# Refining a minibinder against a Spirochaetales acyl-CoA thioesterase

The starting design is a 73-residue minibinder that lays one strand and one helix against an acyl-CoA thioesterase from Spirochaetales. Every structure and outcome here is a computer model's best guess, and none has been measured.

Target sequence, possibly one domain of the enzyme: MDNYNLVRPEHLNHHGTLFGGQLLSWVDECAWMAATRDFPKYSFVTRAMDKIEFKHAVQNGSILKFHSKKFRVGSSSVTYLVEVYEDNRSLNKEILAFSTTVTFVSVDVDGSKIAIEF

Starting binder: GRVKEYYIYDDDGRRYLVYLIYETDDDGRRYVTILVIDPNGRYVKVRINLSNEPLSEDELRRIARMIVFKLFR

The two are predicted to dock like this:
């Protein structure tokens, strides 16, 4: 599943590059949408992000593509791989800027774990 | 490894326990784990490879605030 975001001035850290927290927030949202579409009968909460790799700083005005794909399915959890590509005009191609896994736990209305049934 | 421990309070006064856990593996690769735990024991764990692009502690603390205010909602 692909999603897109534009880096704007309000998204920057004090060094003038994309704040890592903003990027992680978008990553969580994109992975959550993919999980919800793949498992529409379940509710998910974020448990972990692991294997986080900041490949390079992202500049103001960059177009980011968030590519989310199912990586693992557990008994009450799902893990998505999210890769974030920055459009590089100098090379006329997309450059991998960031990657992580995002793990969600399936929960009921009370927040208790629910098994995922296929 | 090195561990820093502190608290974040949300708008309702709930206290979140935060750990910043710094590790170096046998190959010299550096990692940090941001572990955020709410009053009920629910947690979010974010592990970052710092070897390619180091993050300052200030940036890590801002990420911990994002976890509290956006991921625990």
């Amino acid at each position: 599943m692909d999603n897109y975001n534009l880096v704007r001035p309000e998204h920057l850290n004090h060094h003038g590059t994309l704040f890592g927290g903003q990027l992680l927030s978008w990553v969580d949202e994109c992975a959550w949408m993919a999980a919800t579409r793949d498992f529409p009968k379940y509710s998910f909460v974020t448990r972990a992000m692991d294997k986080i790799e900041f490949k390079h700083a992202v500049q103001n005005g960059s177009i980011l593509k968030f590519h989310s794909k199912k990586f693992r399915v557990g008994s009450s959890s799902v893990t998505y791989l999210v890769e974030v590509y920055e459009d590089n005009r100098s090379l006329n191609k997309e450059i991998l800027a960031f990657s992580t896994t995002v793990t969600f736990v399936s929960v009921d209305v009370d927040g208790s774990k629910i098994a995922i049934e296929f | 490894g090195r561990v820093k421990e502190y608290y974040i309070y949300d708008d309702d006064g709930r206290r979140y326990l935060v750990y910043l856990i710094y590790e170096t593996d046998d190959d010299g690769r550096r990692y940090v784990t941001i572990l955020v735990i709410d009053p009920n024991g629910r947690y979010v764990k974010v592990r970052i490879n710092l070897s390619n692009e180091p993050l300052s502690e200030d940036e890590l603390r801002r990420i911990a605030r994002m976890i509290v205010f956006k991921l625990f909602r």

The binder's fourth strand runs alongside a target strand, with its Lys45, Arg47 and Asn49 making backbone hydrogen bonds to the target's Arg47, Met49 and Ile52. The binder's helix rests on the target's Phe19, Leu24, Ser25 and Asp28, and the loop between strand and helix passes the target's Glu53 and Phe54. Each trial makes one or two substitutions in the binder, starting from the best design so far.

1. The binder's Lys45 pairs through its backbone with the target's Arg47 and Met49, and its loop residue Asn52 hydrogen bonds to the target's Glu53. Is it true that Lys45→Arg with Asn52→Pro would favor binding? It is: predicted binding improves, and both substitutions are carried forward. Arg45 keeps the pairing, while Pro52 gives up the hydrogen bond and just grazes the target's Phe54. The contacts don't explain the gain. Proline may stiffen the loop, but either change could be responsible.

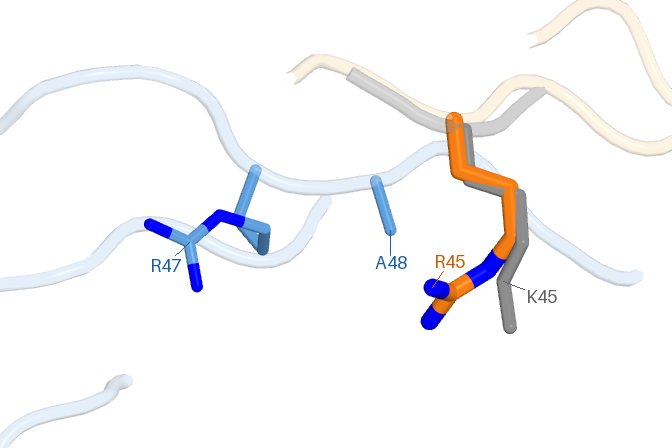
Lys45→Arg beside the target's Arg47 and Ala48, with the old side chain in gray, the new one in orange and target residues in blue. Throughout, dashed lines are the polar contacts of just the one model drawn; only those that persist from model to model count as bonds in the text.

2. On the binder's strand, Ile48 packs against the target's Ile52 and Phe54, and on its helix, Met66 covers the target's Gly21, Leu24 and Ser25. Does a variant with Ile48→Gln and Met66→Ser outperform the best design so far? No, it is predicted to do far worse, and the model cannot place it reliably. Two hydrophobic side chains become polar at once, which probably weakens the grip of strand and helix together.

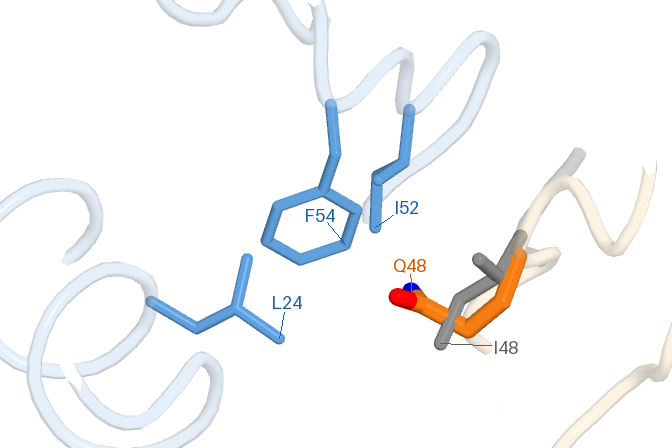
Ile48→Gln, laid onto the earlier design's pose, near the target's Leu24, Ile52 and Phe54.

3. The binder's Tyr43 lies against the target's Arg47 and makes a backbone hydrogen bond to it. Would Tyr43→Pro impair recognition? Yes, predicted recognition suffers. Pro43 keeps both interactions, although the neighboring Val44 stops packing on the target's Thr46. Proline's ring restricts the backbone and generally suits strands poorly, so it may distort this end of the pairing.

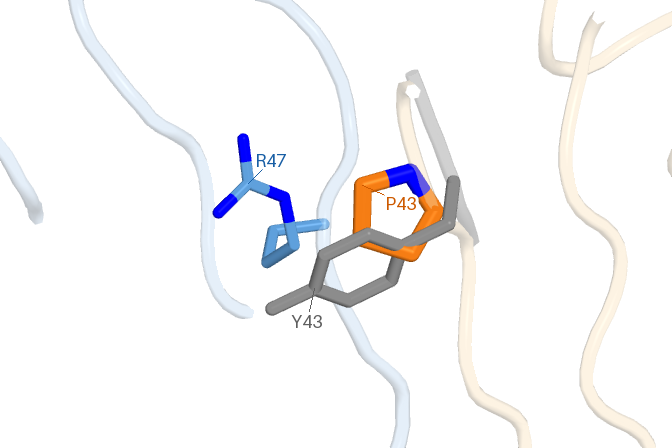
Tyr43→Pro next to the target's Arg47.

4. Tyr43→Leu changes the same residue beside the target's Arg47, and Leu55→Ala shortens a loop residue that brushes the target's Phe54. Is this variant a stronger binder or a weaker one? A much weaker one, by prediction. Leu43 still packs on the target's Arg47 but loses the hydrogen bond, Ala55 makes no consistent contact, and Val44 again leaves the target's Thr46. Loosening at both ends of the strand may add up, though the shares cannot be separated.

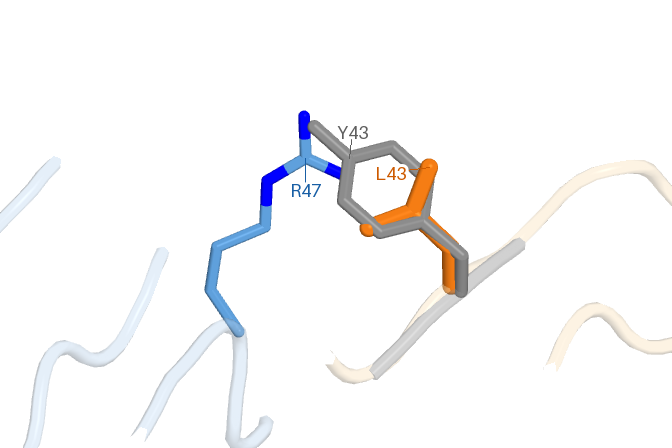
Tyr43→Leu next to the target's Arg47.

5. In the binder's loop, Glu53 rests on the target's Phe54. Would Glu53→Leu favor binding? Yes, the prediction improves, and Leu53 is carried forward. It keeps the contact with the target's Phe54 and also reaches His56 and Ala57. Two rings and a methyl group offer a largely nonpolar surface, which leucine can probably cover without the cost of pulling a charge out of water.

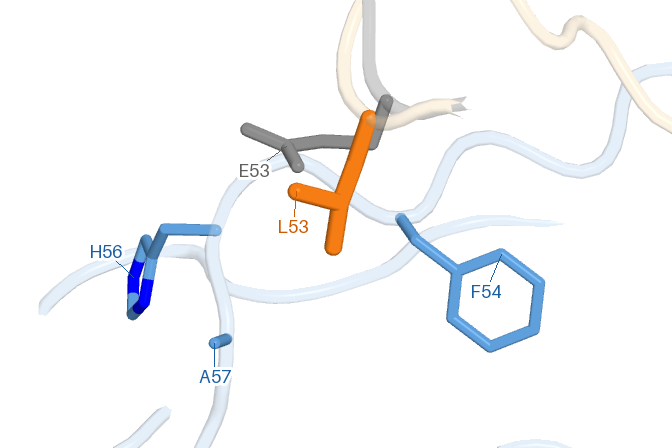
Glu53→Leu with the target's Phe54, His56 and Ala57.

6. Ile48→Leu merely moves a methyl group in the binder side chain that packs on the target's Ile52 and Phe54. Does it outperform the best design so far? No, its predicted binding is far worse. Leu48 touches the same residues, but the binder's Asn49 loses its hydrogen bond to the target's Glu53, and Leu53 slips off the target's His56. Isoleucine branches close to the backbone and favors strands, so its shape may hold the following residues in place.

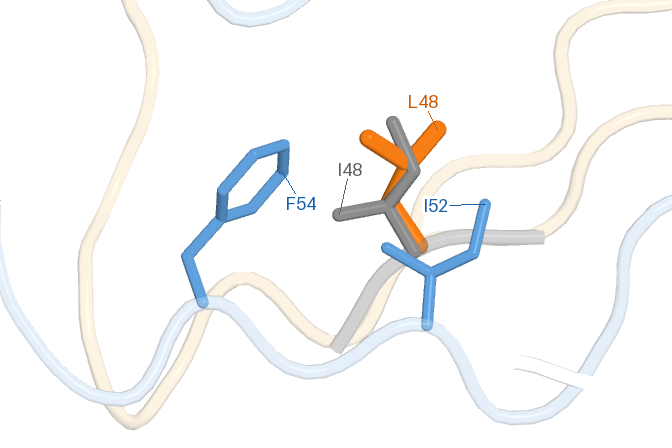
Ile48→Leu against the target's Ile52 and Phe54.

7. The binder's Val46 packs on the target's Met49 and Ile52, while its Met66 lies over the target's Gly21, Leu24 and Ser25. Would Val46→Thr with Met66→Phe harm recognition? Yes, severely in the model, which finds no dependable arrangement for the pair. Threonine brings a hydroxyl to a greasy surface, and a rigid ring may not fit where flexible methionine does. Either could be enough.

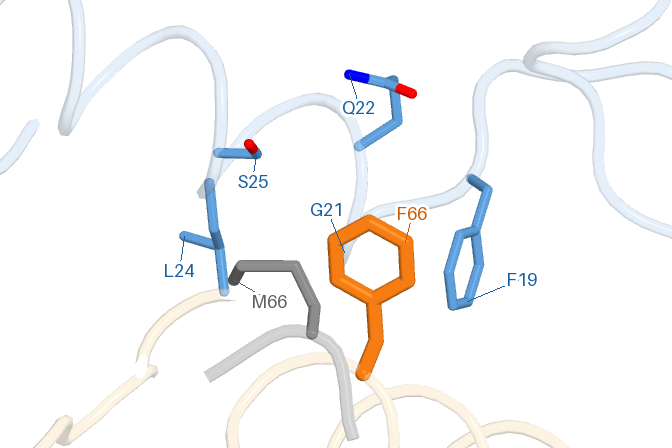
Met66→Phe near the target's Phe19, Gly21, Gln22, Leu24 and Ser25.

8. The binder's Val44 only skims the target's Thr46 and Arg47, and its helix residue Arg62 leans on the target's Phe19. Do Val44→Thr and Arg62→Lys make a stronger binder or a weaker one? The prediction is a far weaker one. Yet Thr44 gains a hydrogen bond to the backbone of the target's Thr46, and Lys62 still packs on the target's Phe19. These contacts do not account for the drop, and they show that an added hydrogen bond need not mean a better design.

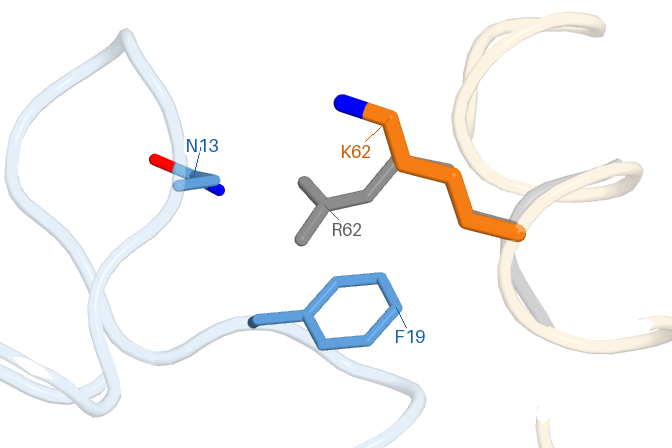
Arg62→Lys near the target's Asn13 and Phe19.

9. Val44 lightly touches the target's Thr46 and Arg47, and the adjacent Arg45 pairs with the target's strand and packs on its Ala48. Is it true that Val44→Glu with Arg45→Met would favor binding? No, predicted binding falls sharply, and the binder's placement becomes uncertain. The pair adds a negative charge and removes a positive one, which may sit badly on a strand that passes the target's Asp50.

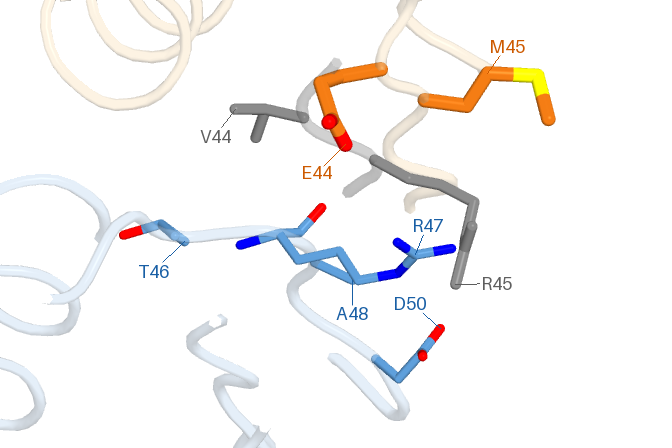
Arg45→Met and Val44→Glu beside the target's Thr46, Arg47, Ala48 and Asp50.

10. Val44→Ile and Val46→Leu each add a carbon, the first where the binder skims the target's Thr46 and Arg47, the second where it packs on the target's Met49 and Ile52. Does this variant outperform the best design so far? Yes, it is predicted to bind better, and both substitutions are kept. Ile44 settles onto the target's Thr46, and Leu46 adds the target's Leu24 to the valine's contacts. Arg45 leaves the target's Ala48 and forms a salt bridge with its Asp50. The larger side chains probably fill spare room, though neither earns the credit alone.

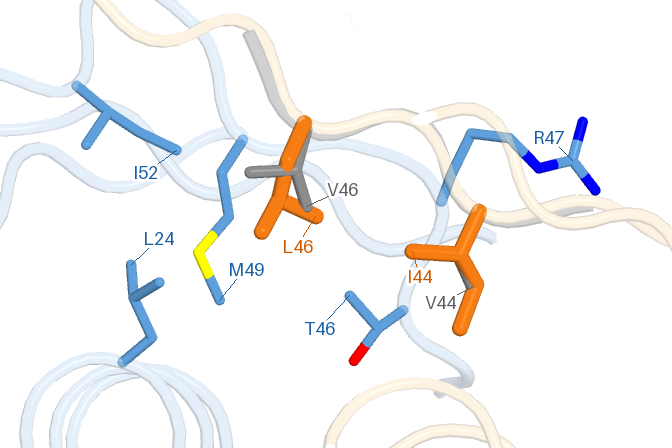
Val46→Leu and Val44→Ile among the target's Leu24, Thr46, Arg47, Met49 and Ile52.

11. The binder's Leu46 now spans the target's Leu24, Met49 and Ile52, while Lys70 on its helix hardly meets the target's Ser25. Would Leu46→Val with Lys70→Ser impair recognition? Yes, the model expects poorer recognition. Val46 reaches only the target's Met49, Ser70 stays marginal, and the binder's Ile63 loses the target's Leu24. Thinner hydrophobic packing is a plausible cause, but the lysine may matter too.

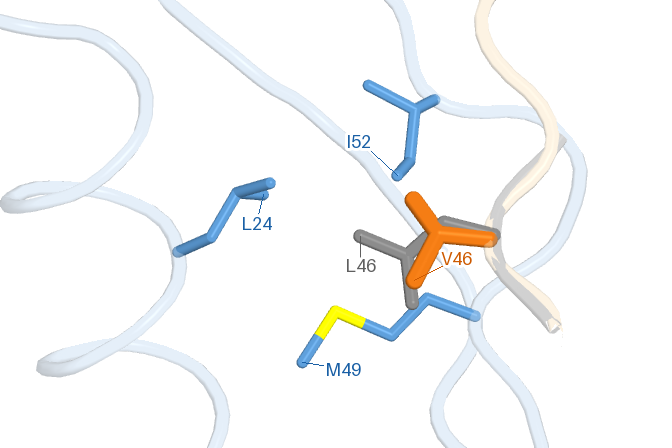
Leu46→Val with the target's Leu24, Met49 and Ile52.

12. Arg45→Asp reverses the charge that bridges to the target's Asp50, and Leu46→Phe enlarges the side chain on the target's Leu24, Met49 and Ile52. Is the result a stronger binder or a weaker one? Much weaker, the model predicts, with no convincing way to dock. Aspartate would be expected to repel the target's Asp50, and phenylalanine may overfill the space that leucine occupies.

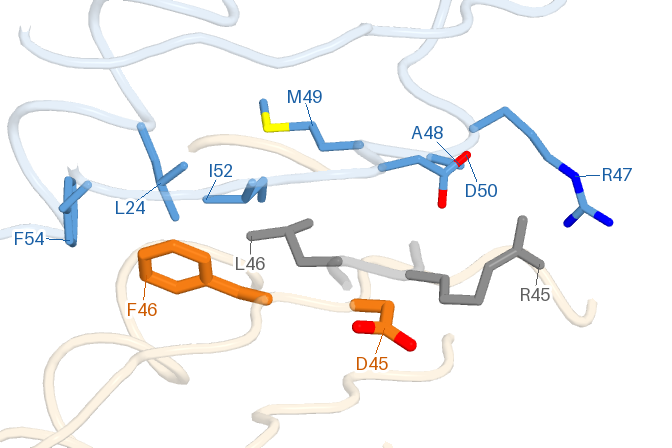
Leu46→Phe and Arg45→Asp near the target's Leu24, Arg47, Met49, Asp50, Ile52 and Phe54.

13. Near the end of the binder's helix, Leu71 packs against the target's Asp28. Would Leu71→Ile favor binding? No, this single substitution is predicted to be very damaging and leaves the binding arrangement in doubt. One listed neighbor hardly explains so large an effect. Isoleucine's early branch is less comfortable in a helix and may disturb how this end sits, the opposite preference to that of strand position 48.

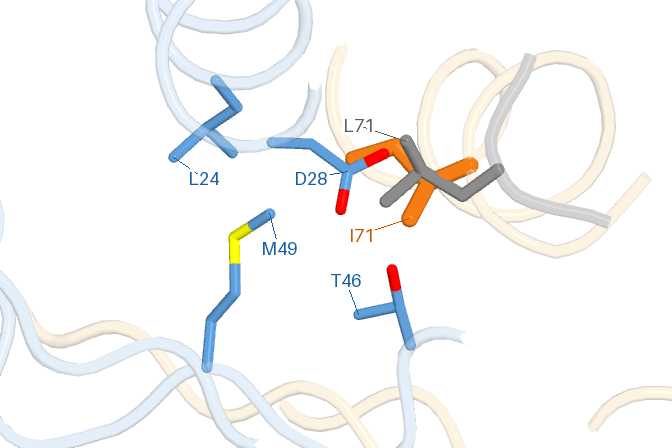
Leu71→Ile near the target's Leu24, Asp28, Thr46 and Met49.

14. The binder's Leu53 covers the target's Phe54, His56 and Ala57. Does Leu53→Met outperform it? No, the two are predicted to perform alike, and leucine stays. Met53 touches the same residues, suggesting that this loop position needs a nonpolar side chain of sufficient reach more than one exact shape.

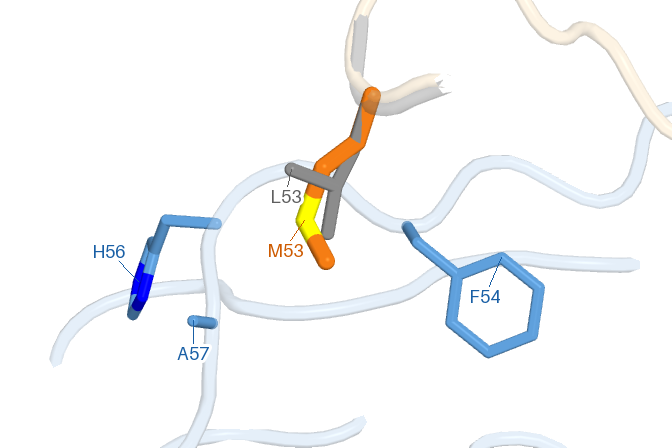
Leu53→Met with the target's Phe54, His56 and Ala57.

15. On the binder's helix, Arg62 packs on the target's Phe19 and Lys70 grazes the target's Ser25. Would Arg62→Ile with Lys70→Glu impair recognition? Yes, predicted recognition declines. Ile62 still meets the target's Phe19 and Glu70 gains a hydrogen bond to its Ser25, but the binder's Ile63 loses Phe19 and its Leu46 loses the target's Leu24. The helix may have shifted, perhaps because arginine suits the aromatic ring better or because glutamate is unwelcome near the target's Asp28.

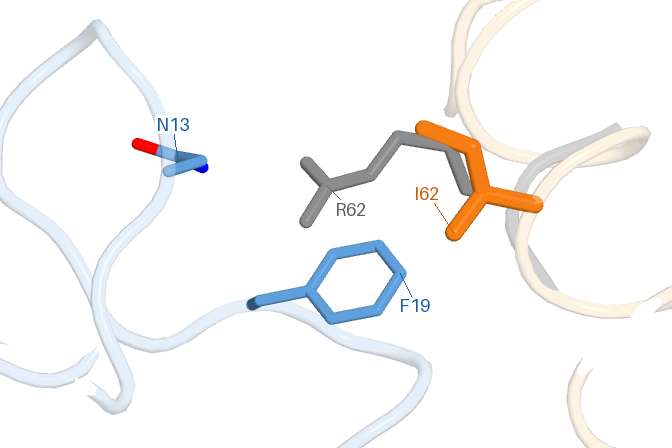
Arg62→Ile near the target's Asn13 and Phe19.

16. Leu53→Glu restores the original residue where the binder covers the target's Phe54, His56 and Ala57. Is this a stronger binder or a weaker one? A weaker one, as modelled. The glutamate only brushes the target's Phe54 and Lys55. The binder's Asn49 also loses its hydrogen bond to the target's Glu53, and Leu46 loses the target's Leu24. The reversal supports the inference from trial 5 that this patch prefers nonpolar cover.

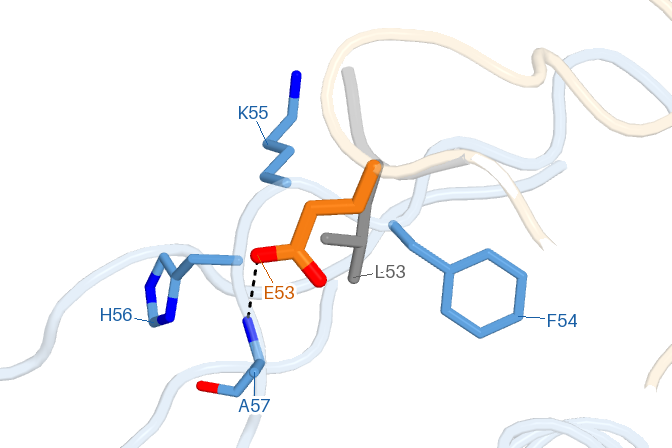
Leu53→Glu near the target's Phe54, Lys55, His56 and Ala57.

17. The binder's Arg45 bridges to the target's Asp50, and its Leu53 lies on the target's Phe54, His56 and Ala57. Is it true that Arg45→Val with Leu53→Asn would favor binding? No, it is predicted to weaken binding. Val45 keeps the backbone pairing and packs on the target's Ala48, but cannot form a salt bridge. Asn53 touches the target's Phe54 and hydrogen bonds to the backbone there and at Lys55, while leaving His56 and Ala57. The new contacts apparently fail to repay the lost charge pair and nonpolar cover.

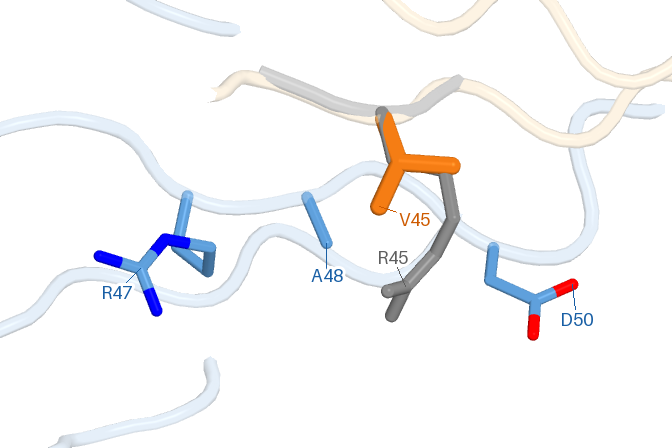
Arg45→Val beside the target's Arg47, Ala48 and Asp50.

18. The binder's Tyr43 packs on and hydrogen bonds to the target's Arg47, and the binder's own Arg47 pairs with the backbone of the target's Met49 and Ile52. Does Tyr43→Gln with Arg47→Trp outperform the best design so far? No, predicted binding is about equal, so neither is adopted. Trp47 keeps the pairing, extends it to the target's Lys51, and packs on that residue and Asp50. Gln43 makes little contact, and the binder's Arg45 comes close to the like charge of the target's Arg47. Gains and losses may cancel.

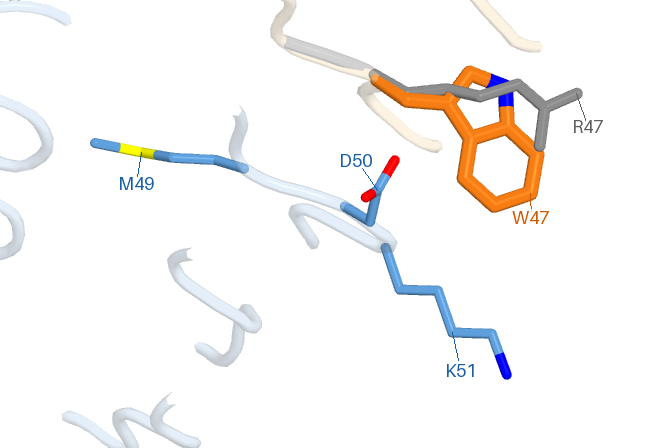
Arg47→Trp with the target's Met49, Asp50 and Lys51.

The best design overall comes from trial 10 and carries Val44→Ile, Lys45→Arg, Val46→Leu, Asn52→Pro and Glu53→Leu. It is predicted to bind far better than the starting design, with a confidently modelled interface.

Final binder: GRVKEYYIYDDDGRRYLVYLIYETDDDGRRYVTILVIDPNGRYIRLRINLSPLPLSEDELRRIARMIVFKLFR

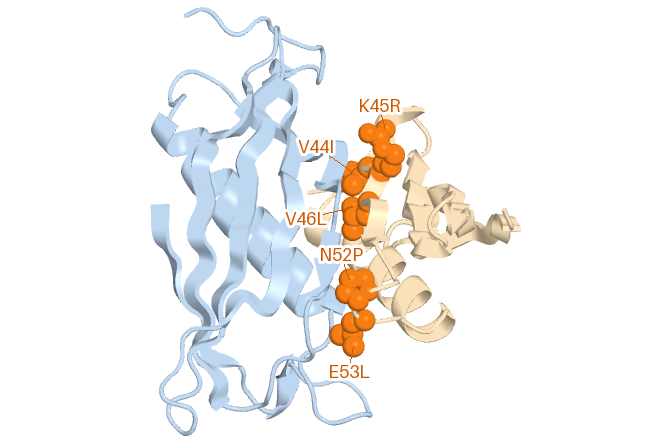
The final complex, with the target in pale blue, the binder in pale orange and the side chains that differ from the start as orange spheres.

For this target, the predictions favor a binder strand that pairs with the backbone from the target's Arg47 to Ile52 and carries closely fitted hydrophobic side chains. Binder position 48 wants isoleucine against the target's Ile52 and Phe54. The preferred neighbors, tested only in combinations, are Ile44 on the target's Thr46, Leu46 reaching its Leu24, Met49 and Ile52, and a positive Arg45 near its Asp50. In the loop, the best-supported preference is leucine or methionine at position 53, covering the target's Phe54, His56 and Ala57.

On the helix, the predictions favor keeping Leu71 by the target's Asp28 and, less certainly, Arg62 on its Phe19 and Met66 over its Gly21, Leu24 and Ser25. They argue against proline at binder position 43, glutamate at 53, and swapping leucine and isoleucine at 48 or 71. Polar residues at 44, 46, 48 or 66 and phenylalanine at 46 or 66 also deserve caution, though each was tried only alongside another substitution.